Tuning a minibinder against a polyketide cyclase/dehydrase

The target, a polyketide cyclase/dehydrase: MREVSVSRFVRATPRQVGRVLSPAALVEYEGSFEPRETVELADGTRVVAGASGLEMGLFFEEFENGYRYEQEGDAGPFERMETTITYAPENEGTRIGMDSAVTLGLFPRALTDRVAVWKREAELERALGAIERAL

The starting design, a 65-residue minibinder: SKALQREIAEKRQAIKGLKEELEEKEQEAREHGAPRPLRIKIFQLRYWVRLFQDYLQAEEEIAAQ

Folding the sequences together gives this model.
Amino acid sequence: MREVSVSRFVRATPRQVGRVLSPAALVEYEGSFEPRETVELADGTRVVAGASGLEMGLFFEEFENGYRYEQEGDAGPFERMETTITYAPENEGTRIGMDSAVTLGLFPRALTDRVAVWKREAELERALGAIERAL
Amino acid sequence: SKALQREIAEKRQAIKGLKEELEEKEQEAREHGAPRPLRIKIFQLRYWVRLFQDYLQAEEEIAAQ
């Protein structure tokens, strides 16, 4: 798996950031898929996300200062994808961090994983921009 | 740069392999139908081919500067 990390400072309190975050909103903020259904489960939340005739599941777990989520099964664009979003006070605002680990599972891995990182970084930067606009 | 041009050539070859696999799977679907695993694979291959072409185009634009 290859890792990518992005972060952004926003002029909002951590509580305000938390109020614009939800599993479905995070899918929408990333911008590659649309949230179509949200299912509350005993151990977290599944979002059914779709694009171009494909649907995939994303499983979210909430923790005090963010979410951890992963692609479920083999129906998504990645062989594996795991992401953590966190937010914490910084100066007079909030630092939002997103850390993701991805692999496409294609050969040659050096090439394909670099493309996966490029795509994932773009998705995470879009998500940070969308979060900032929602505040 | 020469290193970037070599990377671009290697990536073009890898994309060609993905396109060939996509053609095989699409032909299989036309001849024998497409159960859900095959439909997912075809979607993934189409997505990957487009993604890799976009990535390569961005690299080629940088190399041309």
């Amino acid at each position: 798996m290859r890792e990518v990390s992005v972060s952004r400072f926003v002029r909002a309190t951590p509580r305000q950031v938390g109020r614009v975050l939800s599993p479905a909103a995070l899918v929408e903020y990333e911008g590659s898929f649309e949230p179509r259904e949200t299912v509350e489960l005993a151990d977290g939340t599944r979002v059914v996300a779709g694009a171009s005739g494909l649907e995939m599941g994303l499983f979210f777990e909430e923790f005090e200062n963010g979410y951890r989520y992963e692609q479920e099964g083999d129906a998504g664009p990645f062989e594996r994808m795991e992401t953590t979003i966190t937010y914490a006070p910084e100066n007079e605002g909030t630092r939002i961090g997103m850390d993701s680990a991805v692999t496409l599972g294609l050969f040659p891995r050096a090439l394909t994983d670099r493309v996966a990182v490029w795509k994932r970084e773009a998705e995470l930067e879009r998500a940070l921009g969308a979060i900032e606009r929602a505040l | 740069s020469k290193a970037l041009q070599r990377e671009i050539a290697e990536k073009r070859q890898a994309i060609k392999g993905l396109k060939e696999e996509l053609e095989e799977k699409e032909q299989e679907a036309r001849e024998h139908g497409a159960p859900r695993p095959l439909r997912i694979k075809i979607f993934q291959l189409r997505y990957w081919v487009r993604l890799f072409q976009d990535y390569l185009q961005a690299e080629e634009e940088i190399a041309a500067q």

The site combines a target helix bearing L111, R114, V115, W118 and K119, a strand bearing L54, and loops that include D74 to P77, L104 and L106. The binder lays its second helix across this surface, while its first helix reaches L106, L111 and R114 of the target.

All structures and binding effects here are computed predictions, not laboratory measurements. Each round mutates the working design, the best sequence so far, and is compared with it.

Round 1 makes Y47L in the binder's second helix, where the tyrosine rests against target P77. The variant is expected to be a weaker binder and is set aside. It cannot be placed reliably on the target, so its contacts are unknown. Aromatic rings often stack well on proline, which leucine may fail to imitate.

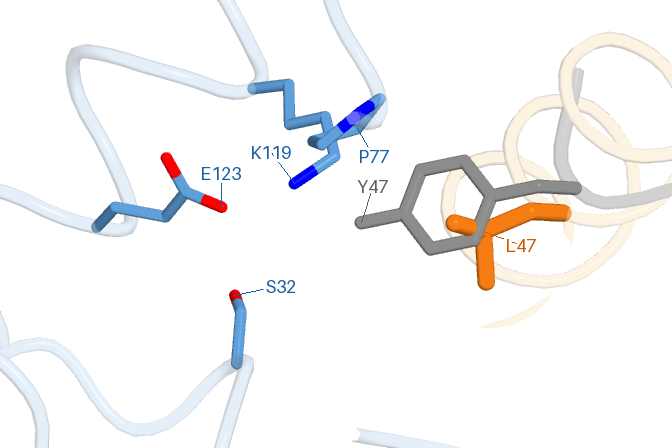
Y47L near target S32, P77, K119 and E123, with the old side chain gray, the new one orange and target residues blue. These views use one predicted model apiece and draw its polar contacts as dashes; only those that persist from model to model count as bonds in the text.

Round 2 tries W48I. The tryptophan hydrogen-bonds to the backbone of target P77 and lies against L104 and L106. Weaker binding is predicted, with no dependable pose. Isoleucine is hydrophobic too, but lacks the ring NH and broad face that probably let tryptophan engage both loops.

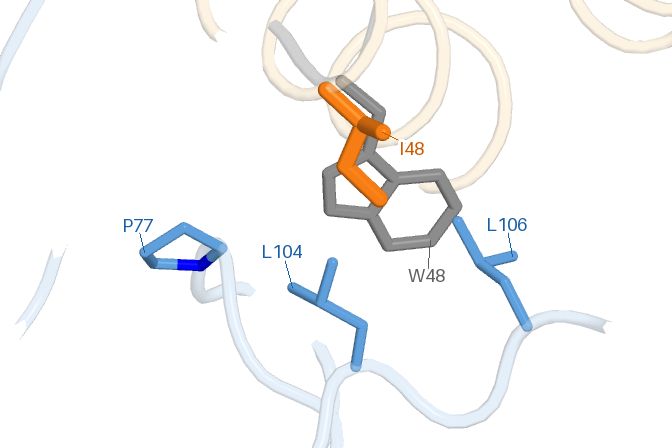
W48I laid onto the earlier pose, with target P77, L104 and L106.

In round 3, Q44L replaces a glutamine that hydrogen-bonds to the target backbone at D74 and G76. This is expected to weaken binding, and the binder's placement is uncertain. A leucine side chain cannot form such bonds, so it may leave the loop's polar groups without a partner.

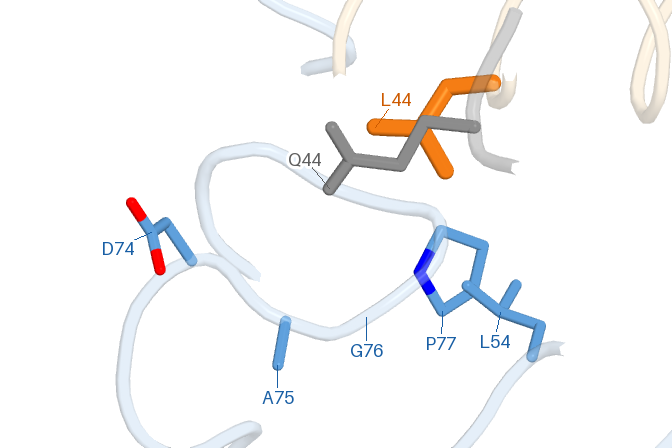
Q44L beside target L54, D74, A75, G76 and P77.

Round 4 tests F52L, at a phenylalanine nestled among target L104, T112 and V115. A weaker binder is expected, and no clear pose emerges. The smaller leucine plausibly fills this largely nonpolar patch less well.

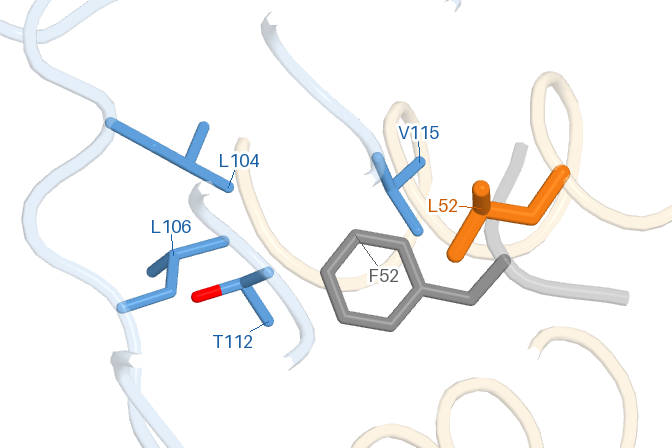
F52L among target L104, L106, T112 and V115.

Round 5 pairs Y47N with L51Q. The tyrosine meets target P77, and the leucine meets V115, W118 and K119. The pair is predicted to bind more weakly, in an unresolved orientation. Trading hydrophobic surface for polar amides is a likely cause, though the cost cannot be divided between the mutations.

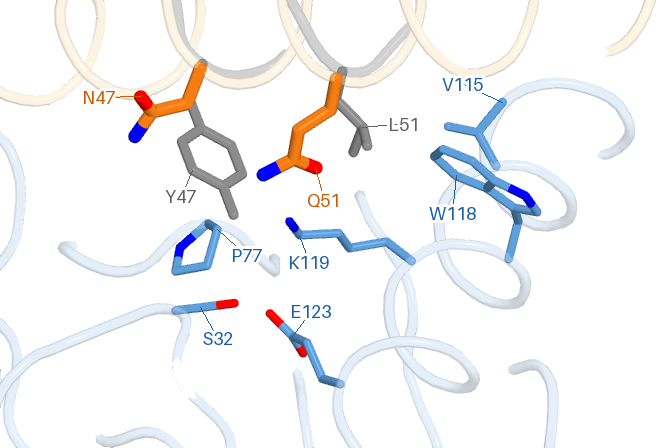
Y47N and L51Q laid onto the earlier pose, with target P77, V115, W118 and K119.

Round 6 combines Q44T and F52W, changing the glutamine bonded to target D74 and G76 and the ring touching L104, T112 and V115. The result is expected to be a weaker binder, so the starting sequence remains the working design. Without a trustworthy pose, one can only suggest that threonine is too short or tryptophan too large.

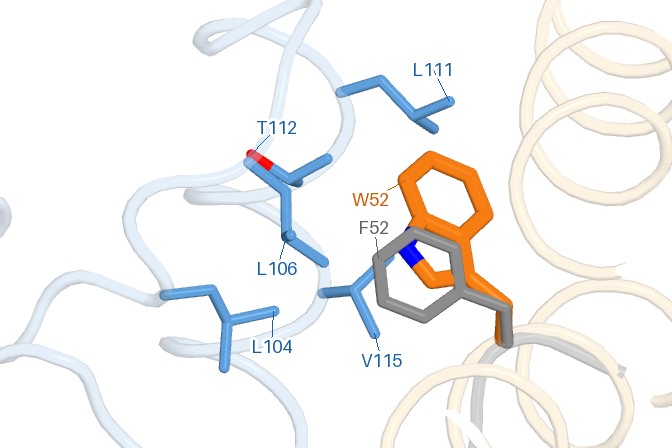
F52W laid onto the earlier pose, with target L104, L106, L111, T112 and V115.

Round 7 makes F43T and L51Y. The phenylalanine lies on target S52 and L54, and the leucine on V115, W118 and K119. Predicted binding is about the same, and neither mutation is kept. The binder shifts, leaving T43 on target L54 and Y51 on target K119. Among other changes, binder E7 loses its salt bridge to target R114, while binder R36 gains one to target D74. Gains and losses may be cancelling.

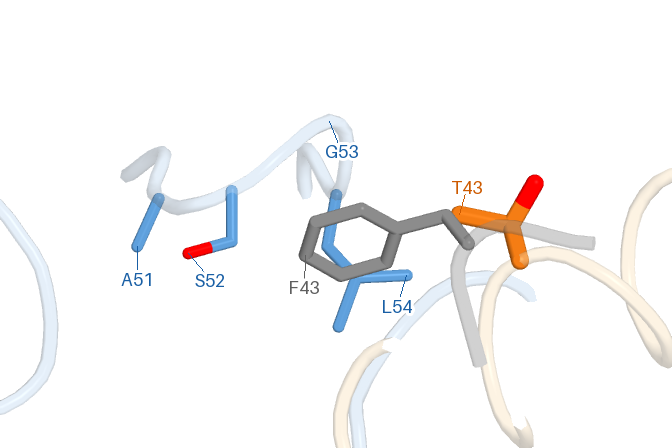
F43T beside target A51, S52, G53 and L54.

Round 8 tries F43A alone, removing the same ring from target S52 and L54. This variant is expected to be a much stronger binder and becomes the working design. The alanine sits against target G53 and L54, while binder Y47 now reaches target L54 and binder L51 reaches target L104. The ring probably held the helix away from the surface. A side chain can touch the target and still keep its neighbors from settling in.

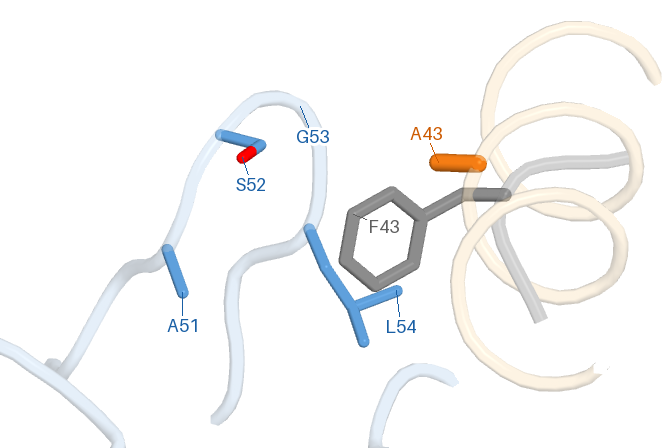
F43A beside target A51, S52, G53 and L54.

In round 9, Y55I replaces a tyrosine lying against target V115 and W118. Binding is predicted to be much weaker. Isoleucine retains only W118, and binder L51 loses target L104 and V115. New contacts, including a salt bridge from binder E10 to target R114, do not compensate. The tyrosine may help seat this end of the helix.

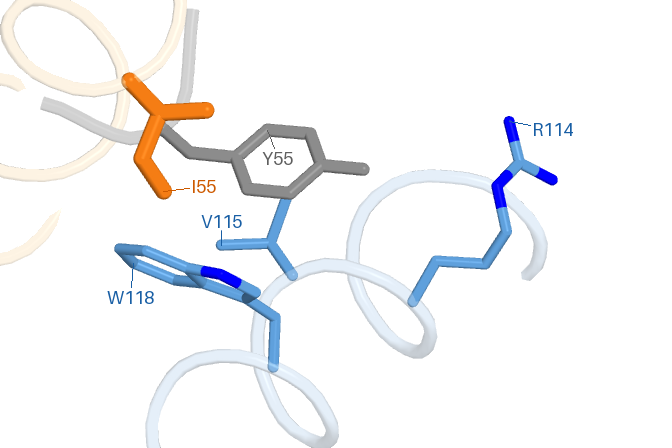
Y55I near target R114, V115 and W118.

Round 10 turns to the binder's first helix with E10Y, where the glutamate touches target L111. A much weaker binder is expected. No reliable pose is available to explain this, although a bulky ring might crowd this edge of the site.

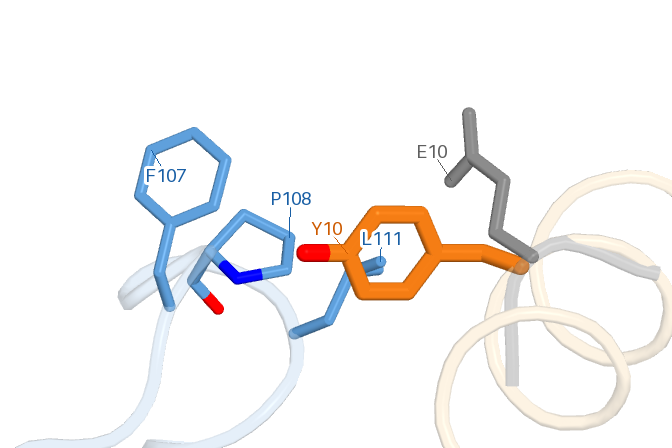
E10Y laid onto the earlier pose, with target F107, P108 and L111.

Round 11 joins L51W with E59Q. The leucine contacts target L104, V115, W118 and K119, whereas the glutamate has no lasting partner. Together they are expected to weaken binding greatly. The binder moves, W51 meets target K119 and A122, and the salt bridge from binder E7 to target R114 disappears. Tryptophan may be too large for the leucine's niche, but E59Q is not tested separately.

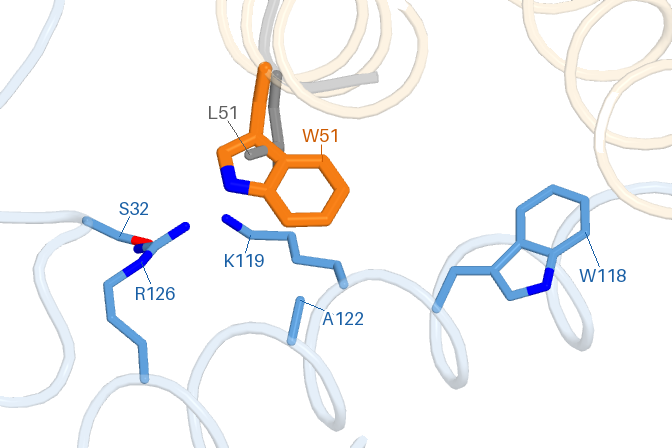
L51W with the old binder laid onto the new pose, near target W118, K119, A122 and R126.

Round 12 makes E7D, shortening the side chain that forms the salt bridge with target R114. The prediction is for much weaker binding. In a shifted pose, D7 lies against target W118 and binder E10 takes over R114, while binder A43 and L51 lose target G53 and L104, respectively. The charge is unchanged, so reach appears to matter.

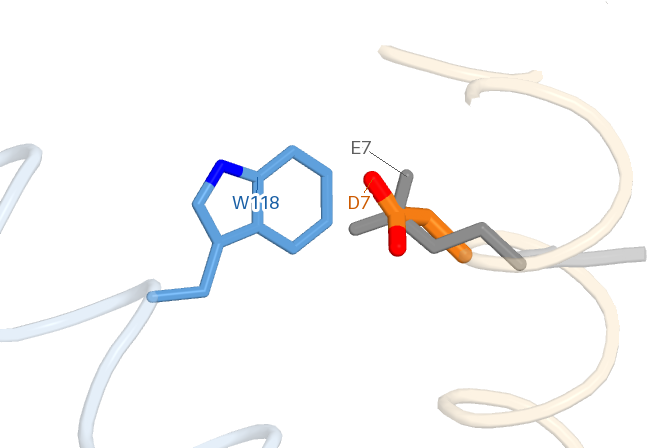
E7D with the old binder laid onto the new pose, near target W118.

In round 13, K11R changes a lysine that touches target L111 and V115 and sits close to the like charge of R114. The variant is expected to be a stronger binder and is carried forward. Arginine keeps the L111 contact without the close approach to R114, and binder F52 now reaches target L111 too. Both side chains are positive, so any relief from repulsion probably comes from where the charge sits.

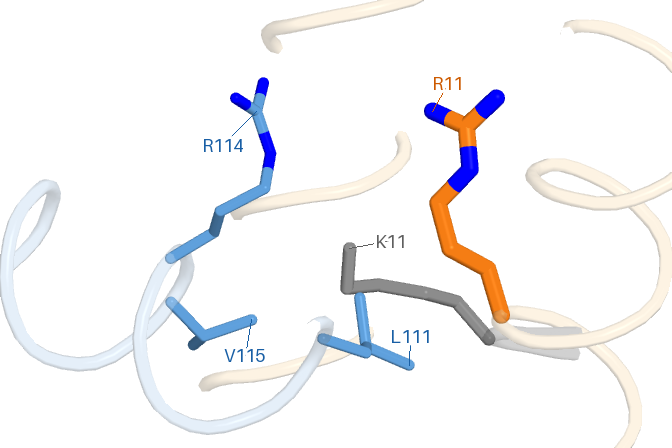
K11R near target L111, R114 and V115.

Round 14 combines E10A and R11T. The glutamate only grazes target L111, while the arginine rests against it. Much stronger binding is predicted, and both mutations enter the working design. The new residues merely brush L111, so contacts do not explain the gain. Short, neutral side chains may suit a hydrophobic edge beside target R114, but neither mutation can be credited alone.

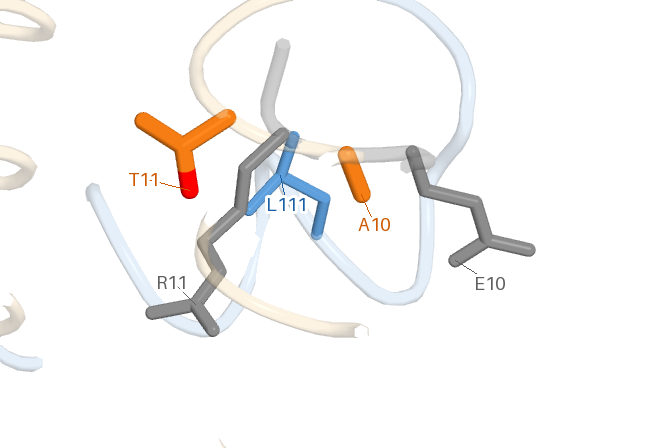
E10A and R11T beside target L111.

Round 15 tests T11G with Y55N. The threonine lightly touches target L111, and the tyrosine covers V115 and W118. This pair is expected to be a weaker binder and is dropped. Both positions keep their partners, so the cause is not evident from contacts. Glycine may destabilize the helix, or asparagine may bury less hydrophobic surface.

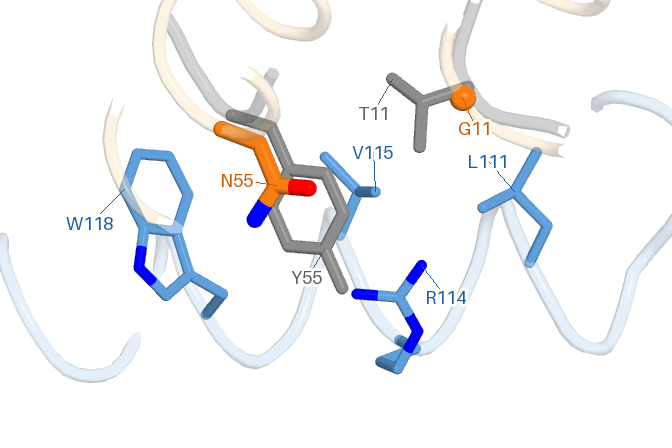
T11G and Y55N with target L111, R114, V115 and W118.

Round 16 makes L51K, at the leucine surrounded by target L104, V115, W118 and K119. Expected binding is much weaker. Lysine keeps only K119, and binder F52 loses target L106 and L111, although binder Y47 gains a hydrogen bond to target K119. A positive charge probably fits poorly in a hydrophobic niche next to another lysine.

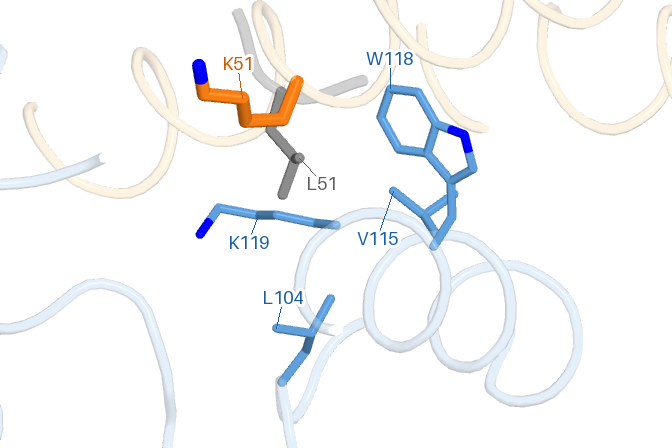
L51K among target L104, V115, W118 and K119.

In round 17, I40L alters the residue resting on target A75. Predicted binding hardly changes, and the working design keeps isoleucine. Leucine skims target G53 and L54, binder R36 gains a salt bridge to target E55, and binder Y47 loses target F33. This position seems to tolerate either shape.

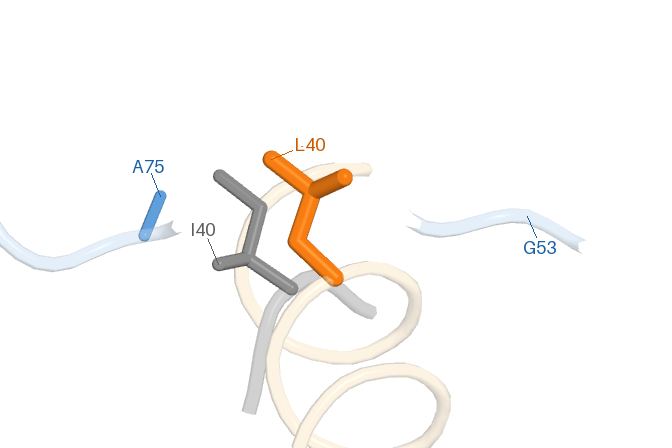
I40L near target G53 and A75.

Round 18 pairs F52L with D54V. The phenylalanine now contacts target L104, L106, L111, T112 and V115, and the aspartate lies against W118. The variant is expected to be a much weaker binder and is not kept. L52 retains only target V115. V54 still meets target W118, but binder L51 and A58 lose it. An underfilled patch would agree with round 4, though D54V may also contribute.

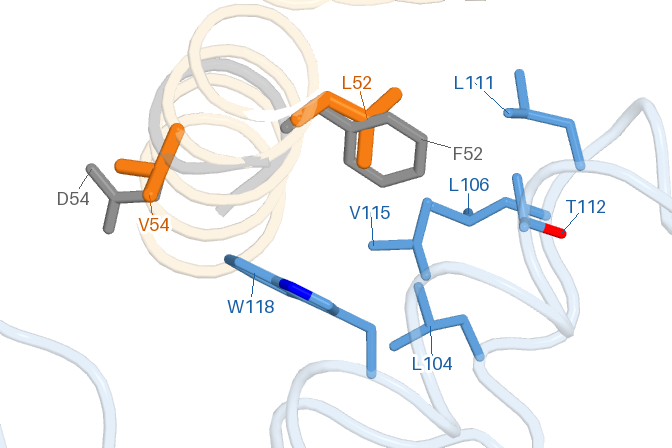
F52L and D54V with target L104, L106, L111, T112, V115 and W118.

The best design of the series carries E10A, K11T and F43A relative to the start, and is expected to be a much stronger binder than that sequence.

Its sequence: SKALQREIAATRQAIKGLKEELEEKEQEAREHGAPRPLRIKIAQLRYWVRLFQDYLQAEEEIAAQ

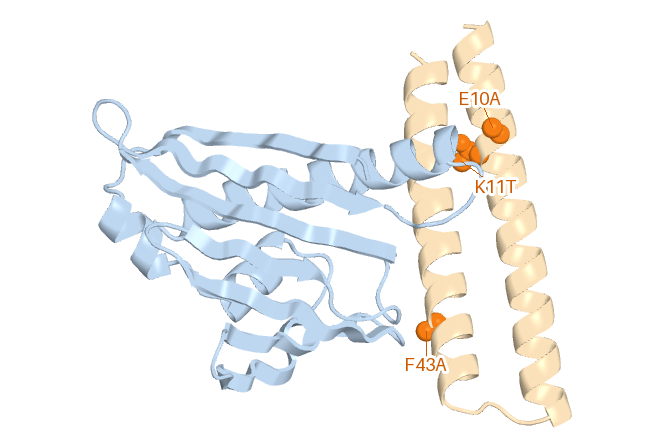
The whole final complex, with the target pale blue, the binder pale orange and the side chains changed by E10A, K11T and F43A as orange spheres.

For this target, the predictions favor an interface carried by the binder's second helix. Binder Q44 and W48 supply hydrogen bonds to the backbone of the target's D74 to P77 loop, and binder Y47 sets an aromatic ring against target F33, L54 and P77. Binder L51, F52 and Y55 cover the hydrophobic surface running from target L104 to W118, with binder D54 and A58 also meeting W118. Leucine suits position 51, phenylalanine 52 and tyrosine 55.

Around this core, the predictions favor a small side chain at binder position 43, a glutamate at 7 long enough to reach target R114, and short, neutral residues at 10 and 11, judged as a pair. Position 40 accepts isoleucine or leucine. They disfavor aliphatic replacements for the binder's Q44, Y47, W48, F52 and Y55, a positive charge at 51, and bulky rings at 10 or 43.